A protein surface made largely of alanine, serine and glycine poses an awkward chemical problem: small side chains offer little to grip, and any polar group that a binder covers must give up its water. The site considered here, on the UPF0235 protein Meso_3232 from Alphaproteobacteria, is such a surface, with charged residues around its rim. The binder is a nanobody. All structures and effects on binding are computed estimates, and none has been tested by experiment.

Target sequence: MPPSSWSRRSKNGIEIFVRLTPKSSSDAIEGVTEGPDGQAFLKARVRAIPEAGKANEALERLLASALGVPRRDVAVSSGAASRRKTVSITGDAAPLIASLDTIAEKRQGGGASAET

Starting nanobody: QVQLVESGGGLVQPGGSLRLSCAASGFTFSSYNMNWVRQPPGKGLEWVSGINYKGSYKTYADSVEGRFTIIRDNDKKMVYLQMTSLKTEDTAVYYCARERSNDDYDVESYFVVEGQGTQVTVSS

Folding the sequences together gives this model.
């Protein structure tokens, strides 16, 4: 799916739409999927429990690491107590979207890490 | 037994300042985004400002940006709205509201007014 279906530009960067599974066996980005209402979102899982903001903080760390951006530039901005969240990422939108595209494409490809 | 108790409102002149407080109880405060909303006389609710669960992300309505500051203290379970350069159009009942979750249903979060509010009147 194109990044424009699960992200949008904002004043200071981008916002991405995430569905988070907390209390999981791993911290991982799982790819892009569509909800029952047709809205696309990035699936992620974290080990942290969904209490006192712990899962949100783990998600913010996971995305900061995956995008190669400072931790302070990643924030859960909506849906703190929901599995569906908006995450705001501060920075130049075009390079950020390209990074999201690459992360989503690798998961959608479903292949081994060895590429031609 | 969720309770949100707003206080700190009053009568001020244009250009004045007030600090509103919201005391929260009955839920895990640090799990929720918090907001200020207001109801001007004879009008519906109007969103004013929001702050995320740990205070690292703040948003403001265009009409108050640069004049109002939202703050939270998770240890004390408090939300504040520091208002400066007040205008007559800021006259309203102000409520704090928590952002509610819809669990595993793929629907957007929503806001619920749960307290009595605090009256702010800006008048010469």
């Amino acid at each position: 799916m194109p990044p424009s279906s699960w992200s949008r530009r904002s004043k200071n960067g981008i916002e991405i739409f995430v569905r988070l599974t907390p209390k999981s066996s791993s911290d991982a980005i799982e790819g892009v999927t569509e909800g029952p209402d047709g809205q696309a979102f990035l699936k992620a899982r974290v080990r942290a429990i969904p209490e006192a903001g712990k899962a949100n903080e783990a998600l913010e760390r996971l995305l900061a690491s995956a995008l190669g951006v400072p931790r302070r530039d990643v924030a859960v901005s909506s849906g703190a107590a929901s599995r569906r969240k908006t995450v705001s990422i501060t920075g130049d939108a075009a390079p950020l979207i390209a990074s999201l595209d690459t992360i989503a494409e690798k998961r959608q490809g479903g292949g081994a890490s060895a590429e031609t | 037994q969720v309770q949100l108790v707003e206080s700190g409102g009053g009568l001020v002149q244009p250009g004045g300042s007030l600090r509103l407080s919201c005391a929260a109880s009955g839920f895990t405060f640090s799990s929720y985004n918090m907001n200020w909303v207001r109801q001007p006389p004879g009008k519906g609710l109007e969103w004013v400002s929001g702050i995320n669960y740990k205070g690292s992300y703040k948003t403001y309505a265009d009409s108050v940006e640069g004049r109002f500051t939202i703050i939270r203290d998770n240890d004390k379970k408090m939300v504040y709205l520091q208002m400066t350069s007040l205008k007559t159009e800021d006259t309203a009942v102000y409520y704090c509201a928590r952002e509610r979750s819809n669990d595993d249903y793929d629907v957007e979060s929503y806001f619920v007014v749960e307290g009595q509010g605090t009256q702010v009147t800006v008048s010469s």

Residues are numbered sequentially along each chain, without an antibody scheme. In the starting model, binder N52, N33 and E99 hydrogen-bond to the target backbone from V76 to A80, where a strand runs into a loop. Binder Y53 lies against the target helix bearing E57 and E60, and binder Y57 rests on the strands. Each design is built on the best so far, called the reference, and compared with it. The starting nanobody is the first reference.

Design 1 makes the swaps S31Y and V107G, and the modelled interaction gets much weaker. Binder S31, in the first binding loop (CDR1), hydrogen-bonds to the backbone of target A52, while binder V107 only grazes target R84. After the swaps, the nanobody has no reliable placement. Tyrosine may be awkward here, or glycine may loosen the third loop (CDR3), but the two effects cannot be separated.

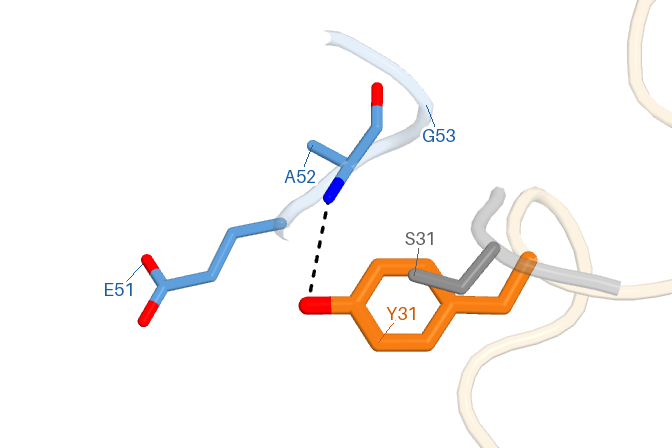
S31Y near target E51, A52 and G53, with the old side chain gray, the new one orange and target residues blue. Throughout, dashed lines are the polar contacts of just the one model drawn; a bond that most other predictions lack is treated as absent in the text.

Design 2 combines S101G, N102D and V107P in CDR3 and is predicted to stabilize the complex. Position 101 gives up its hydrogen bond to target A81, and P107 makes no lasting contact. However, where N102 merely brushed target S82, D102 packs against it and hydrogen-bonds to it, as well as to the backbones of target A81 and R83. A carboxylate suits a loop offering hydroxyl and amide donors, and glycine and proline may help position it. All three swaps enter the reference.

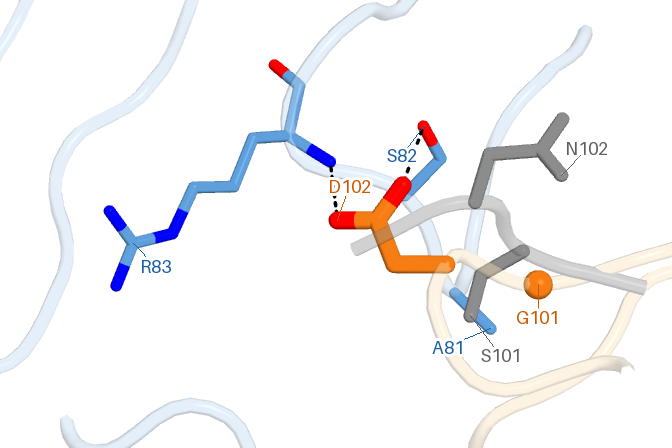
N102D and S101G beside target A81, S82 and R83.

With N33L and E99L, design 3 is predicted to destabilize the complex severely. In the reference, binder N33 hydrogen-bonds to the backbone of target S77, and binder E99 to that of target G79 and A80. Leucine side chains can do neither, and the model finds no convincing pose. Covering backbone polar groups without giving them partners is a likely cost.

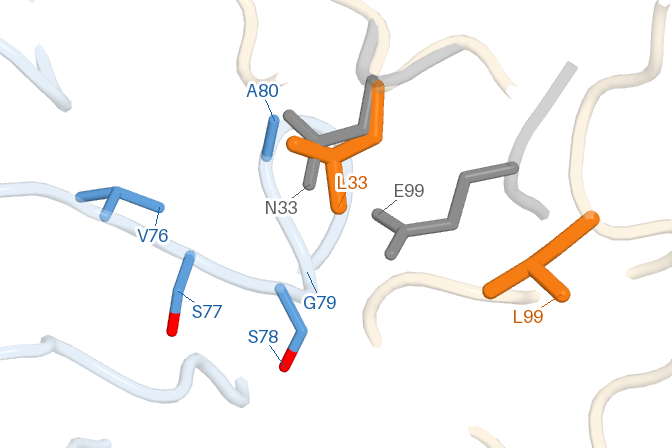
N33L and E99L with target V76 through A80.

Design 4 carries Y32M and N33Y, and its modelled interaction is far weaker. One swap removes the ring resting on target A81, and the other puts a bulky ring where a small amide met the backbone of target S77. The resulting placement is uncertain, so crowding at the strand is only a plausible explanation.

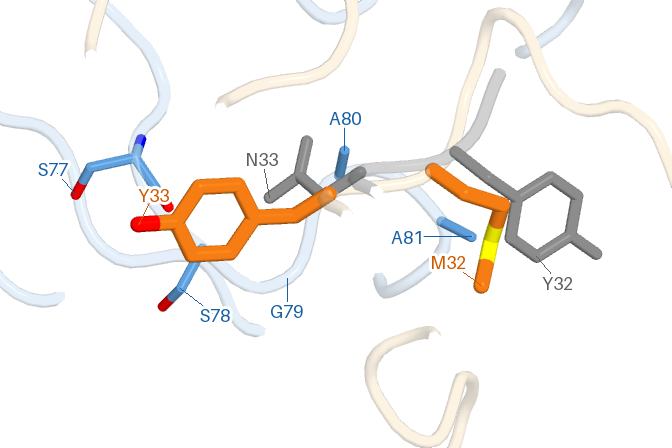
N33Y and Y32M alongside target S77 through A81.

In design 5, K58I and E108R make the modelled interaction stronger. Neither binder position touches the target steadily, before or after, so their contacts do not explain the gain. Isoleucine may favor the strand next to binder Y57, or the charge reversal may shift CDR3. Both swaps are carried forward, and in this new reference binder D102 also forms a salt bridge with target R83.

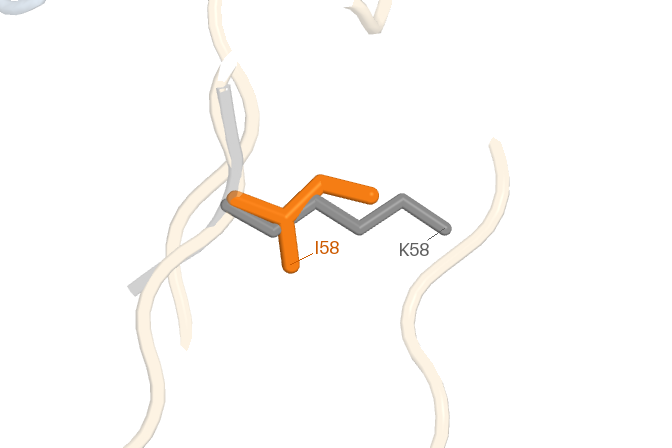
K58I on the nanobody, with no target residue near enough to draw.

Y53H, D102Y and Y110T make up design 6, which is predicted to destabilize the complex greatly. Binder Y53 ordinarily nestles among target G53, N56, E57, E60, V76 and A80, hydrogen-bonding to E60 and the backbone of E57. Histidine may be too short to do the same. Position 102 also loses its charge, while binder Y110 had only skimmed target S78. No dependable pose emerges to show which change matters most.

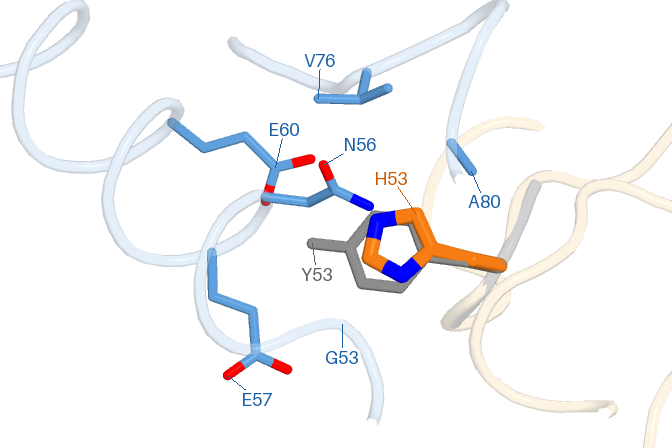
Y53H among target G53, N56, E57, E60, V76 and A80.

Design 7 introduces R100S and Y105P, leaving the modelled interaction essentially unchanged. Both lie in CDR3, but neither the old nor the new residues hold a contact with the target. That probably explains why such drastic changes of chemistry are tolerated. The swaps are not kept.

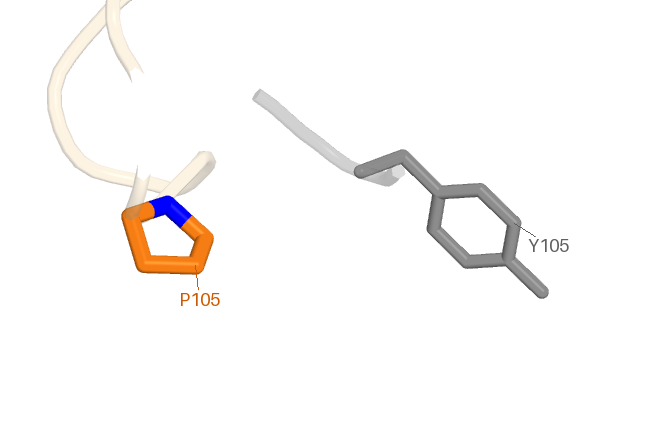
Y105P on the nanobody, with no target residue within drawing range.

Design 8 pairs Y32L with D102Q, and the modelled interaction weakens sharply. Leucine still packs against target A81, as tyrosine did. Glutamine, however, only brushes target A81, S82 and R83, without the aspartate's hydrogen bonds or salt bridge. The contacts point toward the longer, neutral side chain at 102, although Y32L may contribute.

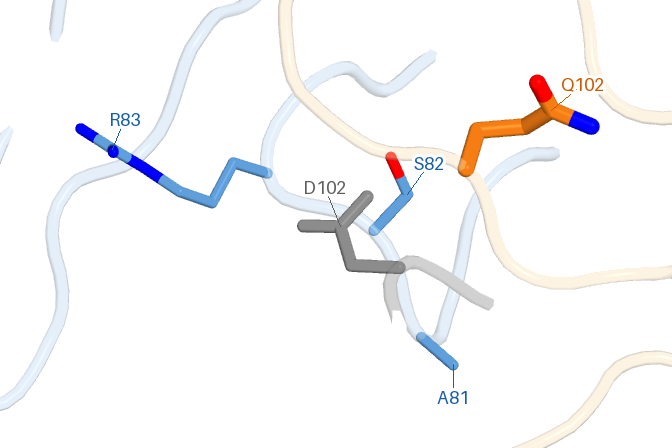
D102Q next to target A81, S82 and R83.

Y53K and D102G, in design 9, are predicted to destabilize the complex by a wide margin. Lysine might seem a good partner for target E57 and E60, but it lacks the flat ring that tyrosine lays against their helix. Glycine, meanwhile, removes the carboxylate paired with target R83. With both changes, the model cannot place the nanobody reliably.

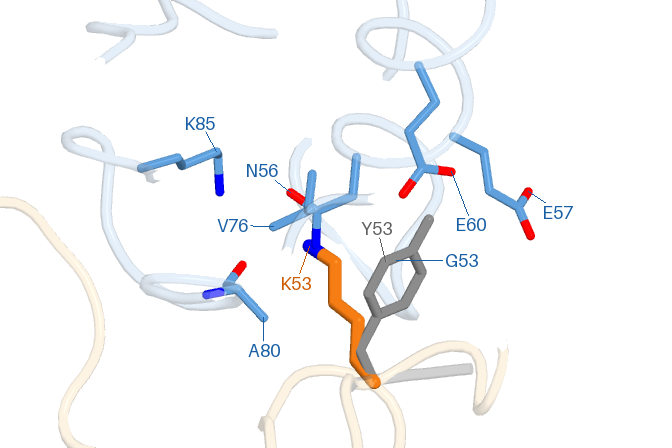
Y53K with target G53, N56, E57, E60, V76, A80 and K85.

Design 10 brings together S31L, Y53R and G101Q and has a much weaker modelled interaction. Its pose is unresolved, so the reasoning rests on the old contacts. Leucine lacks the hydroxyl that serine offered target A52, and arginine is unlikely to reproduce tyrosine's fit at the helix. Glutamine adds bulk where glycine lay close to target A81 and S82.

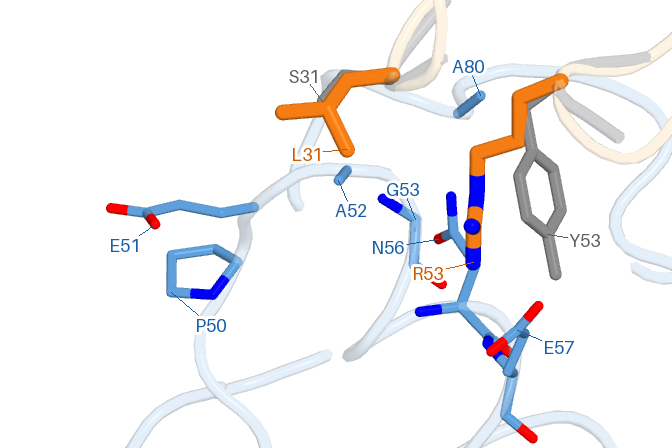
Y53R and S31L with target P50 through G53, N56, E57 and A80.

Design 11 alters CDR1 with T28S, S30D and Y32T, which are predicted to destabilize the complex markedly. Some contacts are gained: binder D30 packs against target A52, and binder S31 adds hydrogen bonds to the backbones of target G53 and A81. Yet the smaller residues at 28 and 32 lose most of their packing on target A52 and A81. Extra hydrogen bonds need not mean a better interface, since each replaces a bond to water.

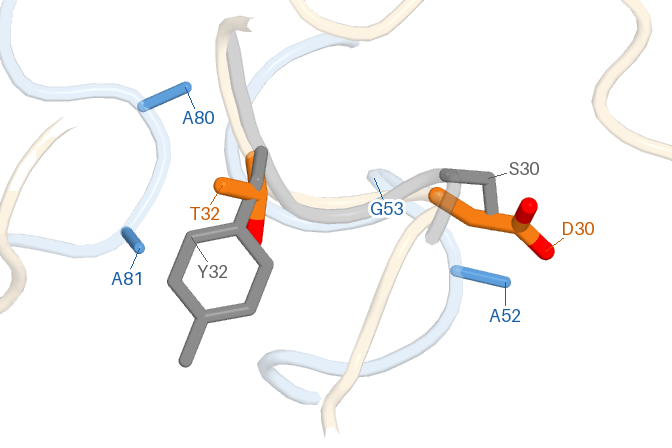
S30D and Y32T near target A52, G53, A80 and A81.

For design 12, with S31Y and D102N, the modelled interaction gets far weaker. Y31 packs against target P50 and A81, but the hydrogen bond to target A52 disappears, as does the packing of binder T28 there. N102 keeps only the backbone-to-backbone bond with target A81. The ring's new contacts apparently do not repay these losses.

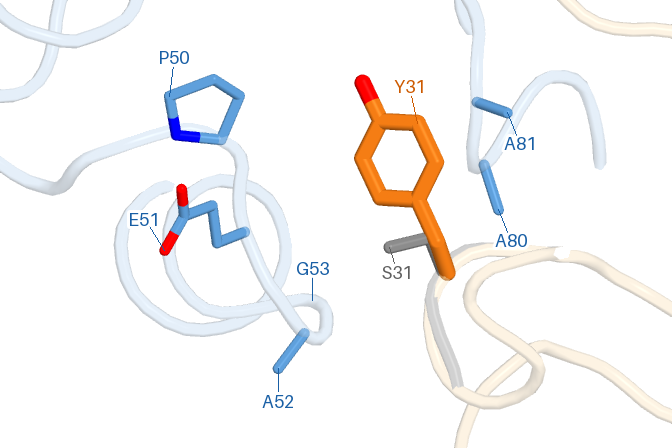
S31Y with target P50 through G53, A80 and A81.

Design 13, with D102N and D106S, is predicted to destabilize the complex. N102 hydrogen-bonds to target S82 and R84 but makes no salt bridge with R83. Binder D106, paired with target R19 at the start, has no stable contact in the current reference, and serine there only grazes target D37 and R84. The lost charge at 102 is therefore the likelier cause.

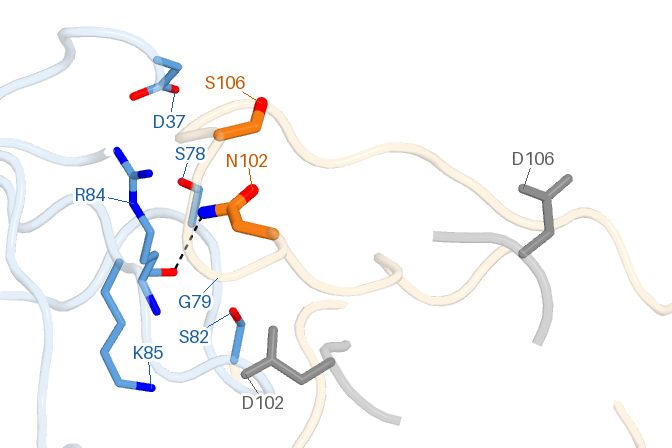
D102N and D106S with target D37, S78, G79, S82, R84 and K85.

The swaps N52L and E99M give design 14 a greatly weakened modelled interaction. Binder N52, in the second loop (CDR2), normally hydrogen-bonds to the backbone of target V76, and binder E99 to that of target G79 and A80. The replacements are similar in size but nonpolar, and no trustworthy pose results. As in design 3, size alone seems insufficient along this stretch.

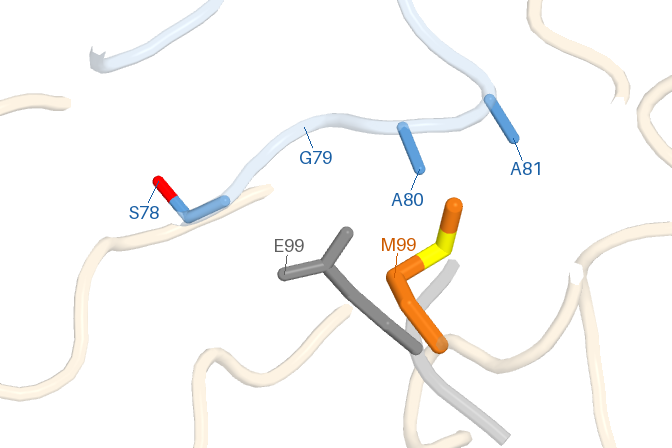
E99M beside target S78, G79, A80 and A81.

Design 15 contains D102N, R108E and V112T, and the modelled interaction gets weaker. Binder positions 108 and 112 have no persistent target contact either way, while N102 is left with just a hydrogen bond from its backbone to target S82. This again suggests a preference for aspartate, though R108E also reverses part of design 5.

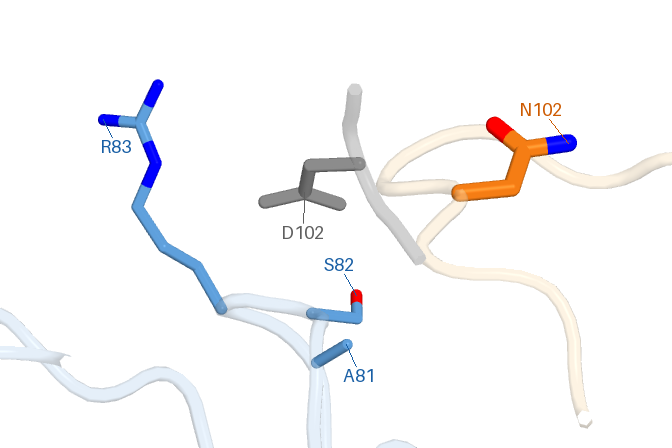
D102N facing target A81, S82 and R83.

Together, N52L, Y57S and Y110N in design 16 are predicted to destabilize the complex heavily. Leucine removes the amide that bonded to target V76, and serine is probably too small to cover target A75, S77 and S88 as Y57 does. Binder Y110 had little contact to lose. The model settles on no clear arrangement, so the cost cannot be divided among them.

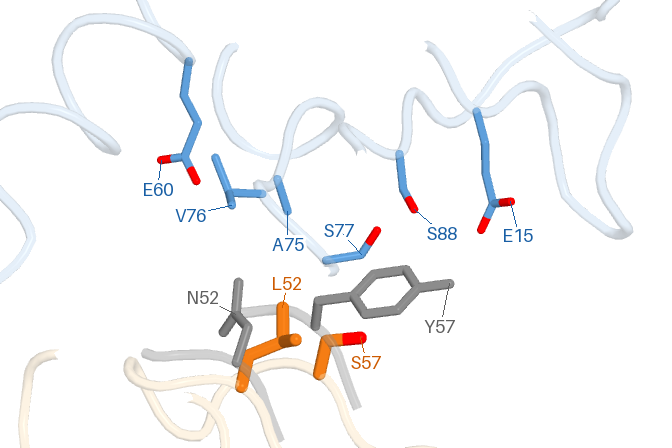
Y57S and N52L with target E15, E60, A75, V76, S77 and S88.

Design 17 makes the swaps S31N and Y57R, and the modelled interaction becomes much weaker. N31 hydrogen-bonds to the backbones of target A52 and G53, but binder T28 no longer packs against A52. R57 keeps contact with target A75 and hydrogen-bonds to S88, yet loses the ring's packing on S77 and S88. As in design 11, polar contacts appear to be a poor exchange for close packing.

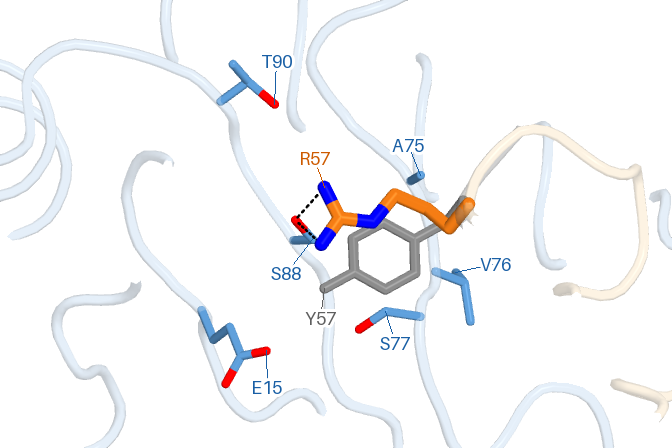
Y57R near target E15, A75, V76, S77, S88 and T90.

The best overall is design 5, which carries S101G, N102D, V107P, K58I and E108R. Its interface is modelled with confidence, and its predicted interaction is far stronger than that of the starting nanobody.

Final nanobody: QVQLVESGGGLVQPGGSLRLSCAASGFTFSSYNMNWVRQPPGKGLEWVSGINYKGSYITYADSVEGRFTIIRDNDKKMVYLQMTSLKTEDTAVYYCARERGDDDYDPRSYFVVEGQGTQVTVSS

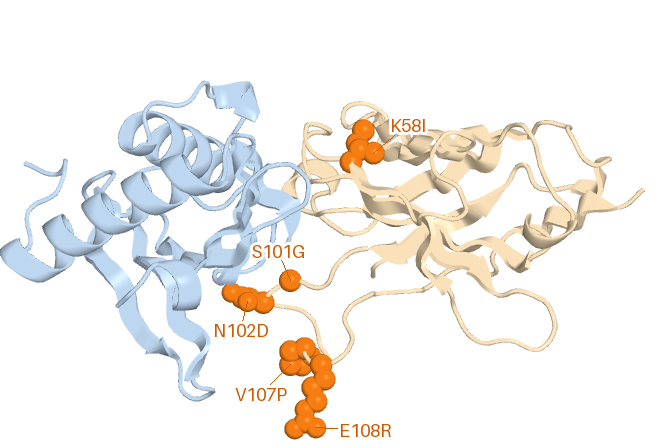
The whole final complex, with the target pale blue, the binder pale orange and side chains that differ from the start as orange spheres.

The predictions favor a binder that meets this target's exposed backbone with polar side chains: asparagine at binder positions 33 and 52, glutamate at 99 and a small serine at 31. At 102 they favor aspartate, whose short, charged side chain suits target S82 and R83, in a CDR3 that also carries G101 and P107. Around these bonds they favor close packing, with binder Y53 against the helix, Y57 across the strands, Y32 on target A81 and T28 on target A52. Binder K54 adds a salt bridge to target E60, and binder I58 and R108 are favored as a pair without steady contact.

The changes to avoid are nonpolar replacements for the backbone-binding residues, a neutral residue at 102, extra bulk at 31 or 33, and smaller or positively charged substitutes for the packing tyrosines. Because every design changes several residues at once, each single-position preference is an inference. Taken together, the predictions favor keeping the aromatic packing intact while giving the target's backbone well-placed polar partners.